# Editing a helical minibinder against a Bacillota AAA+ ATPase

A phenylalanine on a target helix, its ring surrounded by binder side chains, lay at the centre of this site. The target was an AAA+ ATPase domain-containing protein from Bacillota, and the binder was a three-helix design of 73 residues. All structures here were computed, and the binding outcomes were predicted from them rather than measured.

Target sequence: MKNIFLTGEVGVGKTTVIQKTLSLLLSAECGGFRTVSTTPITKGAILDVFIEKAWAQTPHDTEHLVGSRLSDGHFTSYTSAFDTIGTSILASCPINAKLIIMDELGLMESDAKKFQTAVMDTLDGSIPVLGVIKPKHSDFLDAIRAHKRSEIFVVTKDNRETLPFVLASMLLRD

Starting binder: MAFEEMMSYVKEVYKTASPPQKKAIAAFIPEARALYAEYLRTGDEERFKRLHGKARRAFIDDMARIYPELKAQ

Backbone model:
Amino acid sequence: MKNIFLTGEVGVGKTTVIQKTLSLLLSAECGGFRTVSTTPITKGAILDVFIEKAWAQTPHDTEHLVGSRLSDGHFTSYTSAFDTIGTSILASCPINAKLIIMDELGLMESDAKKFQTAVMDTLDGSIPVLGVIKPKHSDFLDAIRAHKRSEIFVVTKDNRETLPFVLASMLLRD
Amino acid sequence: MAFEEMMSYVKEVYKTASPPQKKAIAAFIPEARALYAEYLRTGDEERFKRLHGKARRAFIDDMARIYPELKAQ
Repeated sequence: MKNIFLTGEVGVGKTTVIQKTLSLLLSAECGGFRTVSTTPITKGAILDVFIEKAWAQTPHDTEHLVGSRLSDGHFTSYTSAFDTIGTSILASCPINAKLIIMDELGLMESDAKKFQTAVMDTLDGSIPVLGVIKPKHSDFLDAIRAHKRSEIFVVTKDNRETLPFVLASMLLRD
Repeated sequence: MAFEEMMSYVKEVYKTASPPQKKAIAAFIPEARALYAEYLRTGDEERFKRLHGKARRAFIDDMARIYPELKAQ
């Protein structure tokens, strides 16, 4: 089993590489999560981050709120949301899932120990992972990179257009 | 629709593809479209999955082989 993690500069196209890889796999059923930065619902925020199921529409409400950037520039992460909804999303993986999305892993969940345990358990599981890991350091992120099944790809402007063929080839070999 | 999303991506890649990649794409697109059109006409999902899946897997492996420098592990 392979756990594939993309990393690279902000805005280089990591999520797009995931989308193109999925398009090559066609109807691949996925579990896992995405985090989405969008129009805030939080009073005083300029940006809210929500956690979504990778396979379904998820409401952008206070239950799924995992982070906020406030108008003064301060960023707040919501550990309880990761530990409850984030953990539940990983546990409720569709029964026929062939791939687990983790887009993305970063510093917001640094204190979310239940979520981190669920992530590490998923990496030890039977379903391959395709995710994004921020180029940041924490005990959690370092453990993901050091996991025996983890393979890290640096996305660049030069490789992002054709990297999905390599990833899809690896995933189809199972 | 997943089929059209894949075809759109493949056509985008063609624009900057190397000569061997262009050859692989030019062979794949008509075959994939013919199989999909047959599926829409007949409704035979199992035949489409089998034949298109074989063609698609071969194409993906060819494209990955032609561009081997991507993995840095």

That phenylalanine, Phe165, met the binder's first and third helices. Each step edited the parent sequence, meaning the best binder so far, and was compared with it.

## Step 1: Ile60 to Val, Ala64 to Gly, Gln73 to Tyr

In binder helix 3, Ile60 lay against target Leu24, Phe165, Ala168, Ser169 and Leu172, and Ala64 against Val166. The terminal Gln73 grazed target Ile152. With all three replaced, the modelled interaction got weaker, and the edits were dropped.

Val60 kept its partners and Tyr73 gained contacts, including a backbone hydrogen bond to target Ile152, but Gly64 hardly reached the surface. Glycine may have cost both packing and helix stability.

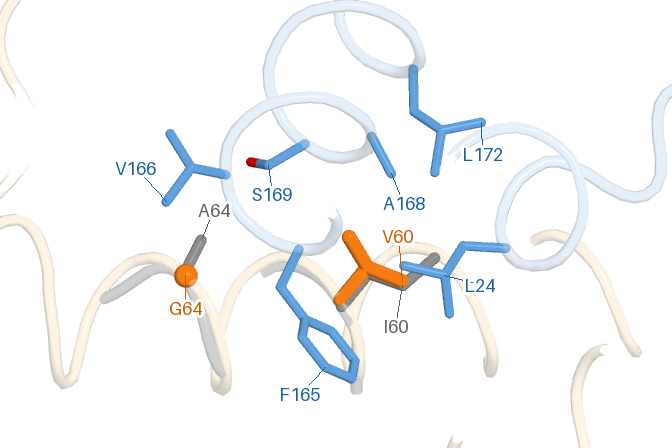
Ile60 to Val and Ala64 to Gly near target Phe165 and Val166, with old side chains gray, new ones orange and target residues blue. The close-ups each come from a single predicted structure, whose polar contacts are dashed; a bond that most other predictions lack is treated as absent in the text.

## Step 2: Ile60 to Tyr

Ile60, on the largely nonpolar patch around target Phe165, became a bulkier tyrosine. The modelled interaction held level, so the parent sequence stayed. Tyr60 covered the same residues and hydrogen-bonded to the backbone of target Leu24, suggesting room for a ring but little benefit from one.

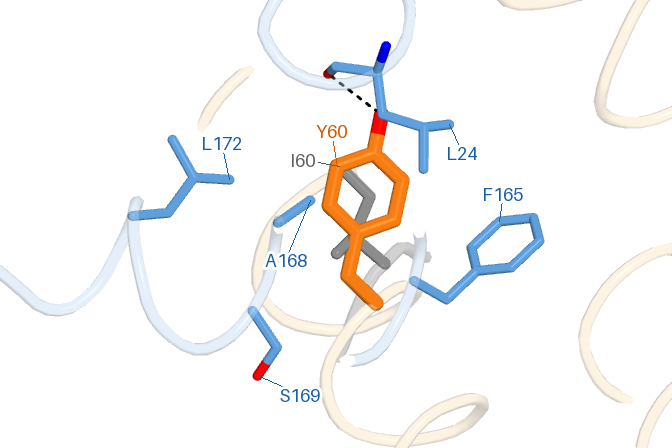
Ile60 to Tyr among target Leu24, Phe165 and Leu172.

## Step 3: Tyr9 to Arg, Glu12 to Asn, Val13 to Ile

In helix 1, Tyr9 touched target Lys20, Leu24, Pro164 and Phe165 and hydrogen-bonded to the backbone of Glu161. Binder Glu12 skimmed that glutamate, and Val13 met target Phe165. Changing all three made the modelled interaction far weaker.

The discarded variant could not be placed reliably on the target. Trading a well-packed ring for a flexible, charged side chain was a plausible cause, though not an isolated one.

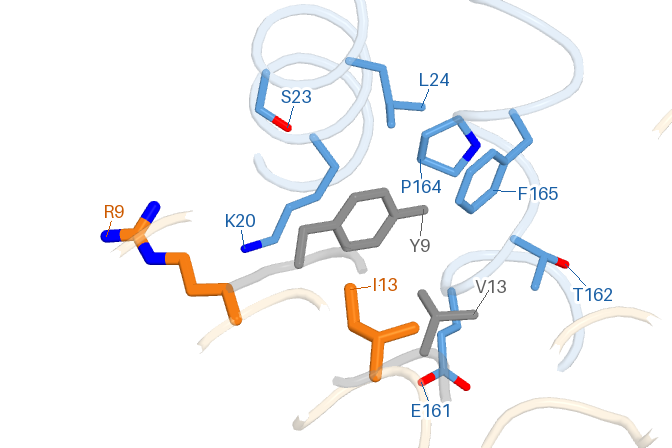
Tyr9 to Arg and Val13 to Ile, overlaid on the parent's pose near target Glu161 and Phe165.

## Step 4: Met6 to Ala, Arg56 to Phe, Leu70 to Phe

Met6 rested on target Ser23, Leu24 and Leu26, Arg56 hydrogen-bonded to the target's Leu24 backbone, and Leu70 met target Asn159, Leu163 and Val166. The edits greatly weakened the modelled interaction and were rejected.

Ala6 reached only Ser23, Phe56 packed without the hydrogen bond, and Phe70 kept leucine's partners. The damage therefore probably arose around target Leu24.

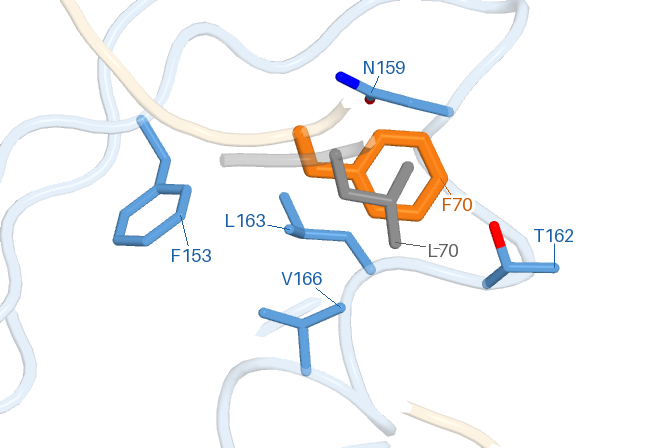
Leu70 to Phe beside target Asn159, Leu163 and Val166.

## Step 5: Ala2 to Pro, Phe3 to Tyr, Lys11 to Glu

At the start of helix 1, Ala2 leaned on target Leu26 and Phe3 brushed it, while Lys11 had no lasting target contact. The modelled interaction grew stronger with these edits, and all three entered the parent sequence.

Their own contacts stayed the same, although binder Val13 now reached target Glu161. Proline often suits a helix's first turn, but the contacts did not clearly explain the gain.

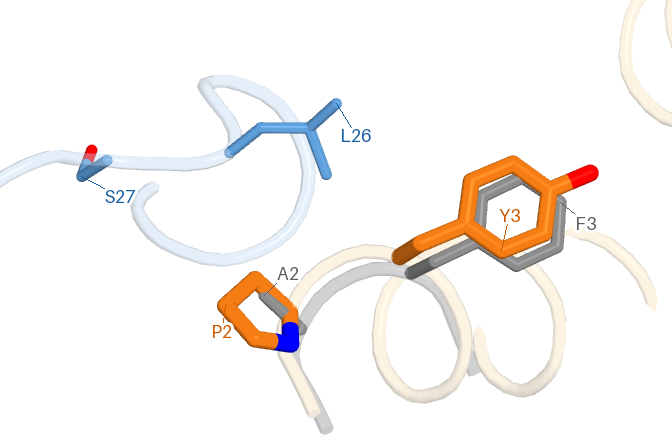
Ala2 to Pro and Phe3 to Tyr near target Leu26 and Ser27.

## Step 6: Arg57 to Gln

Arg57 in helix 3, which lay against target Leu172 and hydrogen-bonded to its backbone, became glutamine. The modelled interaction was about the same, and arginine stayed. Gln57 kept the packing without the bond, so that bond seemed to add little.

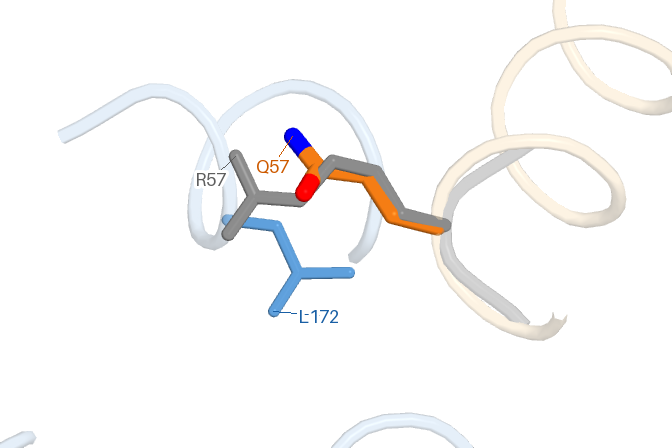
Arg57 to Gln beside target Leu172.

## Step 7: Ile60 to Glu

Glutamate replaced the isoleucine spanning target Leu24, Phe165 and Leu172. The modelled interaction became far weaker, and isoleucine was retained. Glu60 held on to Leu24 alone. Since tyrosine had fitted here, the likely problem was charge: burying a carboxylate against nonpolar groups strips away its water without compensation.

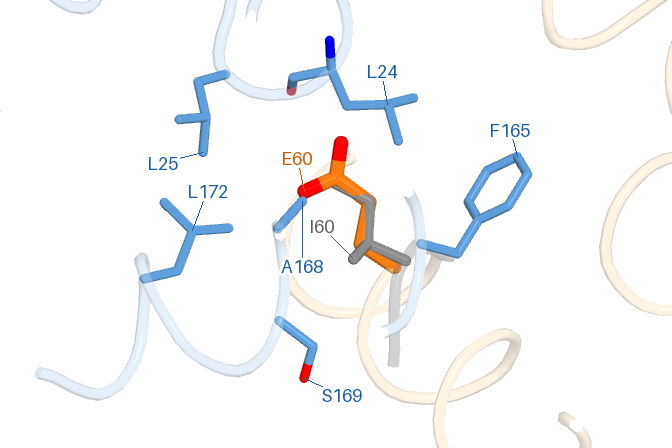
Ile60 to Glu among target Leu24, Phe165 and Leu172.

## Step 8: Pro2 to Gly, Tyr9 to Ile, Ala72 to Arg

Pro2 touched target Leu26, Tyr9 bridged the target helices bearing Lys20 and Phe165, and Ala72 met target Phe153. Their replacements gave a weaker modelled interaction and were set aside.

Ile9 retained only Lys20, Gly2 scarcely met Leu26, and binder Thr16 lost its hydrogen bond to target Glu161. These losses apparently outweighed gains that included a salt bridge from Arg72 to target Glu151.

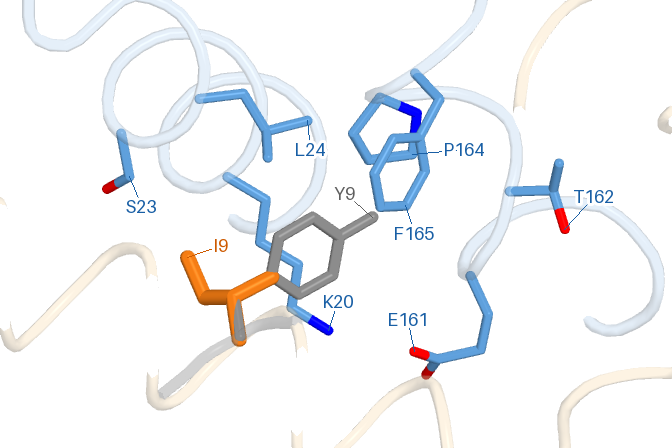
Tyr9 to Ile near target Lys20, Glu161 and Phe165.

## Step 9: His52 to Phe

His52 in helix 3, only just touching target Leu26, became phenylalanine. The modelled interaction hardly moved, and histidine remained. Phe52 settled against Leu26, while binder Val13 lost contact with target Glu161. Extra packing at this rim may have been worth little.

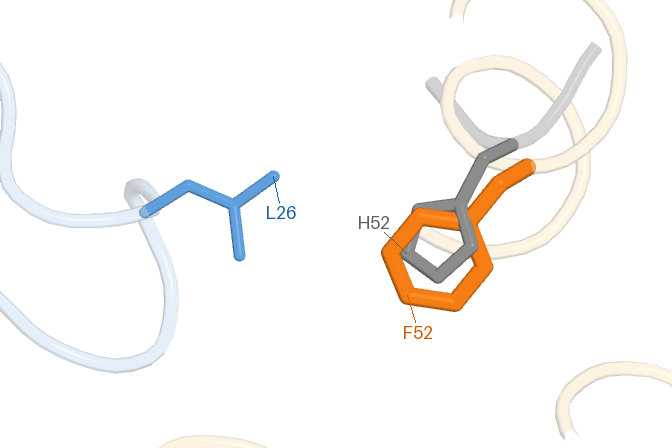
His52 to Phe beside target Leu26.

## Step 10: Ala72 to Gly

Ala72, resting on target Phe153 at the end of helix 3, lost its methyl group. No clear change in the modelled interaction followed, so alanine stayed. Gly72 formed a backbone hydrogen bond with target Ile152, perhaps offsetting the lost packing.

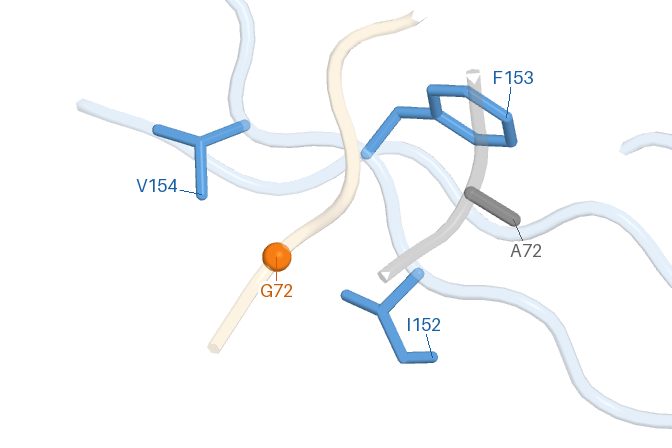
Ala72 to Gly near target Ile152 and Phe153, with the old binder overlaid on the new pose.

## Step 11: Pro68 to Tyr

Pro68 in helix 3, which had no consistent target partner, became tyrosine. The modelled interaction got stronger, and Tyr68 joined the parent sequence.

The new ring lay on target Val166. Its binder neighbour Tyr67 gained packing against target Asn159 and Leu163, plus a hydrogen bond to Asn159. Besides covering nonpolar surface, the edit may have regularised the helix, since proline lacks the backbone hydrogen that helical bonding uses.

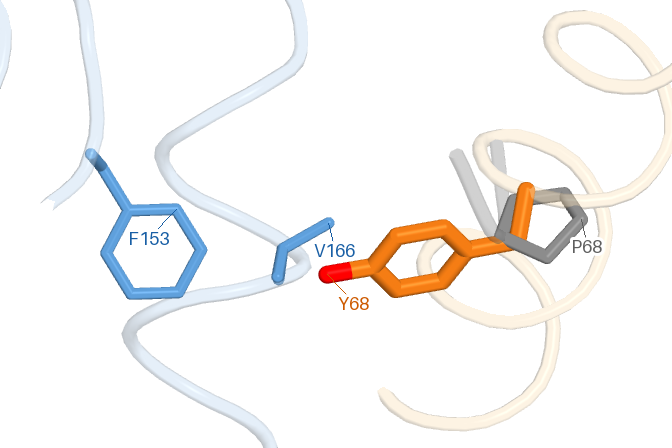
Pro68 to Tyr near target Phe153 and Val166.

## Step 12: Gln21 to Phe

Phenylalanine replaced Gln21 in helix 2, which grazed target Thr162. The modelled interaction was essentially unchanged, and the edit was left out. Phe21 did pack against Thr162, but that small, partly polar residue probably offered little surface to bury.

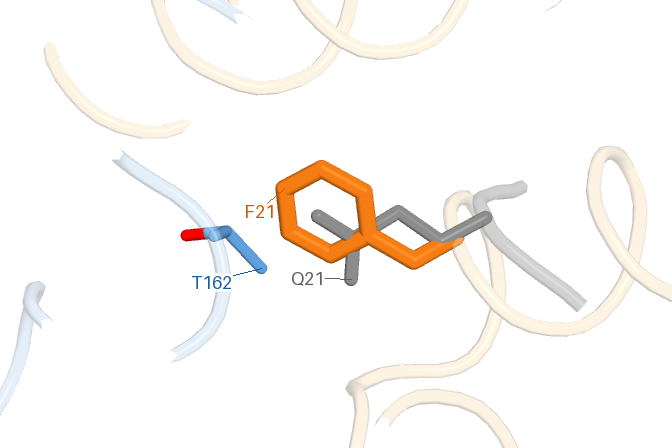
Gln21 to Phe beside target Thr162.

## Step 13: Tyr9 to Phe, Arg57 to Phe, Asp61 to Ser

Each old residue made a hydrogen bond to the target: Tyr9 to the Glu161 backbone, Arg57 to the Leu172 backbone, and Asp61 to Ser169. After the edits, the modelled interaction was far weaker, and the parent sequence stood.

No dependable binding arrangement emerged. Disturbing several polar anchors at once may have been responsible, although step 6 suggested that Arg57's bond alone was dispensable.

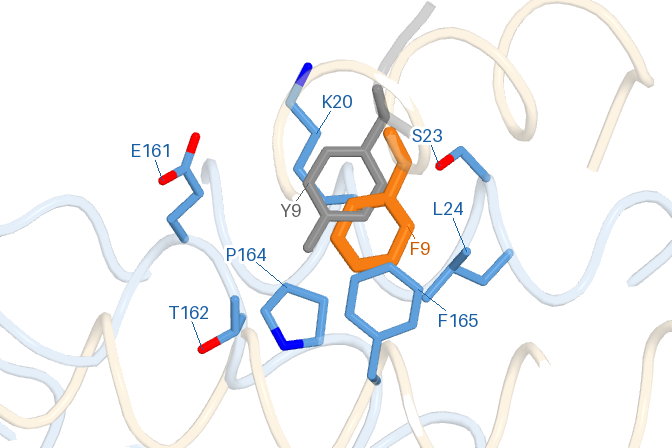
Tyr9 to Phe, overlaid on the parent's pose near target Glu161 and Phe165.

## Step 14: Met6 to Leu, Tyr9 to Phe, Tyr67 to Met

Met6 and Tyr9 both met target Leu24, while Tyr67 covered target Asn159, Thr162, Leu163 and Val166. The modelled interaction weakened sharply with these replacements, and none was kept.

Leu6 and Phe9 preserved their packing, but Met67 reached only Thr162. Both tyrosines' hydrogen bonds vanished, as did binder Thr16's, and Ile60 lost target Phe165. The hydroxyl groups may have helped position both helices, though no edit was tested alone.

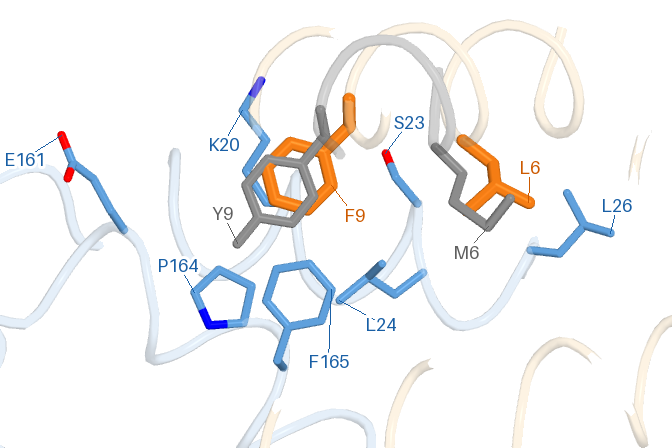
Tyr9 to Phe and Met6 to Leu near target Leu24, Glu161 and Phe165.

## Step 15: Tyr3 to Phe

Tyr3, in glancing contact with target Leu26, reverted to phenylalanine. The modelled interaction remained comparable, so tyrosine stayed. Phe3 was equally peripheral, and binder Pro2 lost its packing on Leu26. This hydroxyl seemed unnecessary for the gain in step 5.

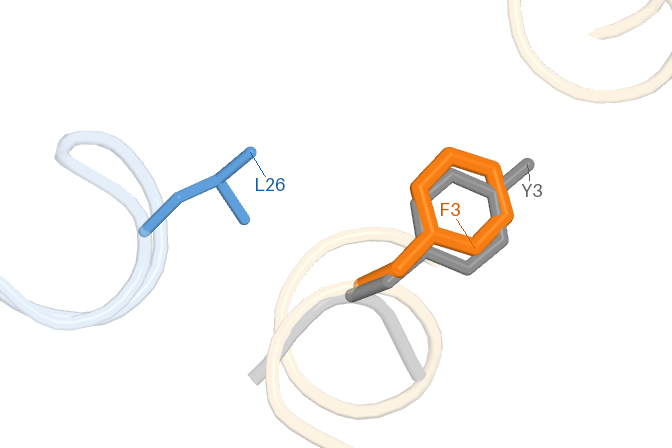
Tyr3 to Phe near target Leu26.

## Step 16: Pro2 to Ala, Leu51 to Arg, Ala55 to Val

Pro2 sat against target Leu26, whereas Leu51 and Ala55 in helix 3 had no regular target contact. The edits left the modelled interaction much as it was and were not adopted.

Ala2 still met Leu26, and the other two positions stayed off the interface. Proline thus also looked dispensable, leaving the cause of step 5's gain unresolved.

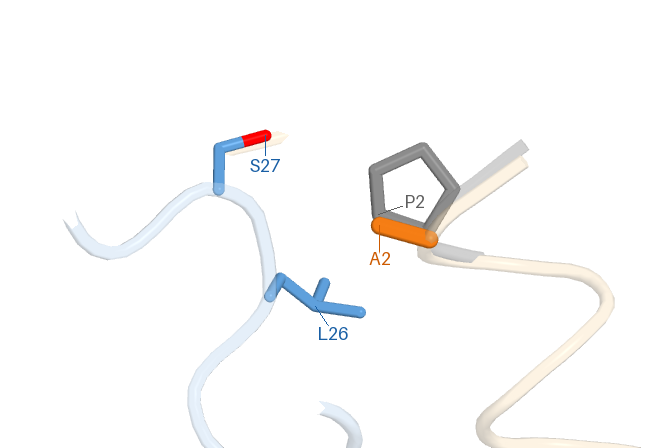
Pro2 to Ala near target Leu26 and Ser27.

## Step 17: Arg56 to Met, Arg57 to Asp, Ala64 to Val

The two arginines hydrogen-bonded to the target backbone at Leu24 and Leu172, and Ala64 faced target Val166. A far weaker modelled interaction ruled this combination out.

Both bonds disappeared, and binder Ile60 lost target Leu24, Ala168 and Leu172. Val64 touched target Phe165 and Val166. Its extra bulk, the missing bonds or both may have displaced helix 3.

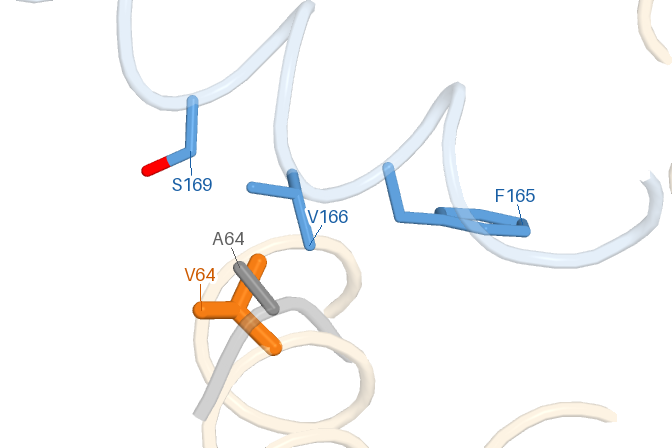
Ala64 to Val near target Phe165, Val166 and Ser169.

## Step 18: Glu5 to Asp, Met6 to Lys, Met63 to Phe

Glu5 skimmed target Ser23, Met6 covered target Ser23, Leu24 and Leu26, and Met63 lay on target Phe165. The modelled interaction came out much weaker, so the parent sequence was retained.

Asp5 had no stable contact, and Lys6 merely brushed Leu26. Phe63 added target Thr162, while binder Tyr67 lost target Asn159. A charge beside the leucines or crowding by the new ring could have explained the decline.

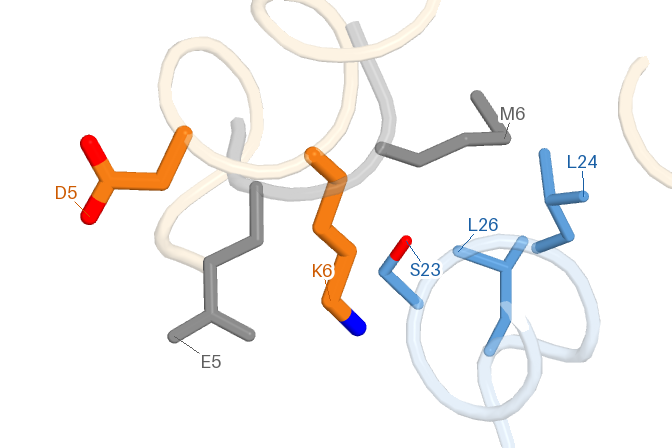
Met6 to Lys and Glu5 to Asp near target Ser23, Leu24 and Leu26.

## The final design

The best design came from step 11 and carried Ala2 to Pro, Phe3 to Tyr, Lys11 to Glu and Pro68 to Tyr. Its modelled interaction was far stronger than the starting binder's, and its interface was predicted with confidence.

Final binder: MPYEEMMSYVEEVYKTASPPQKKAIAAFIPEARALYAEYLRTGDEERFKRLHGKARRAFIDDMARIYYELKAQ

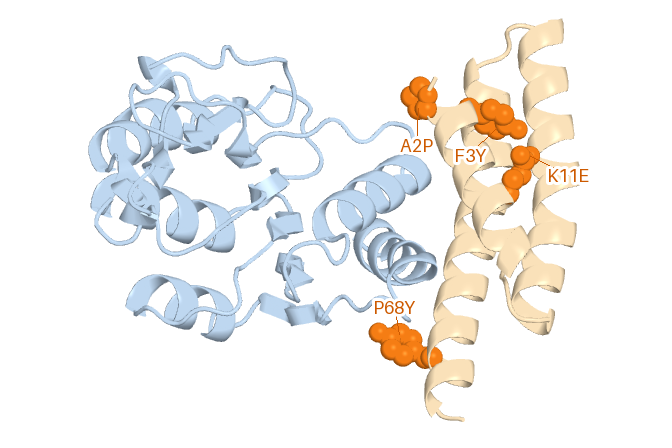
The final complex, with the target pale blue, the binder pale orange and side chains that differ from the start as orange spheres.

## What this target wants from a binder

The predictions favored nonpolar cover over target Leu24, Phe165 and Val166, supplied by binder Met6, Tyr9, Val13, Phe59, Ile60, Met63 and Ala64. Position 60 suited a sizeable uncharged side chain, either isoleucine or tyrosine. Tyrosine in place of Pro68 extended the cover and was the only single edit to strengthen the modelled interaction.

Around that core, the favored designs kept hydrogen bonds from binder Tyr9, Thr16, Arg56, Asp61 and Tyr67. Every variant replacing Met6, Tyr9, Arg56 or Ala64 fared worse, though always with other edits present. That pointed tentatively to a long nonpolar side chain at 6, a hydroxyl-bearing ring at 9, a hydrogen-bond donor at 56 and a small helix-forming residue at 64.

Extra rings at peripheral binder positions 21 and 52 brought no predicted benefit. Above all, the predictions argued against giving up several hydrogen bonds together and against placing charge on the nonpolar patch, clearly at position 60 and possibly at 6 and 9.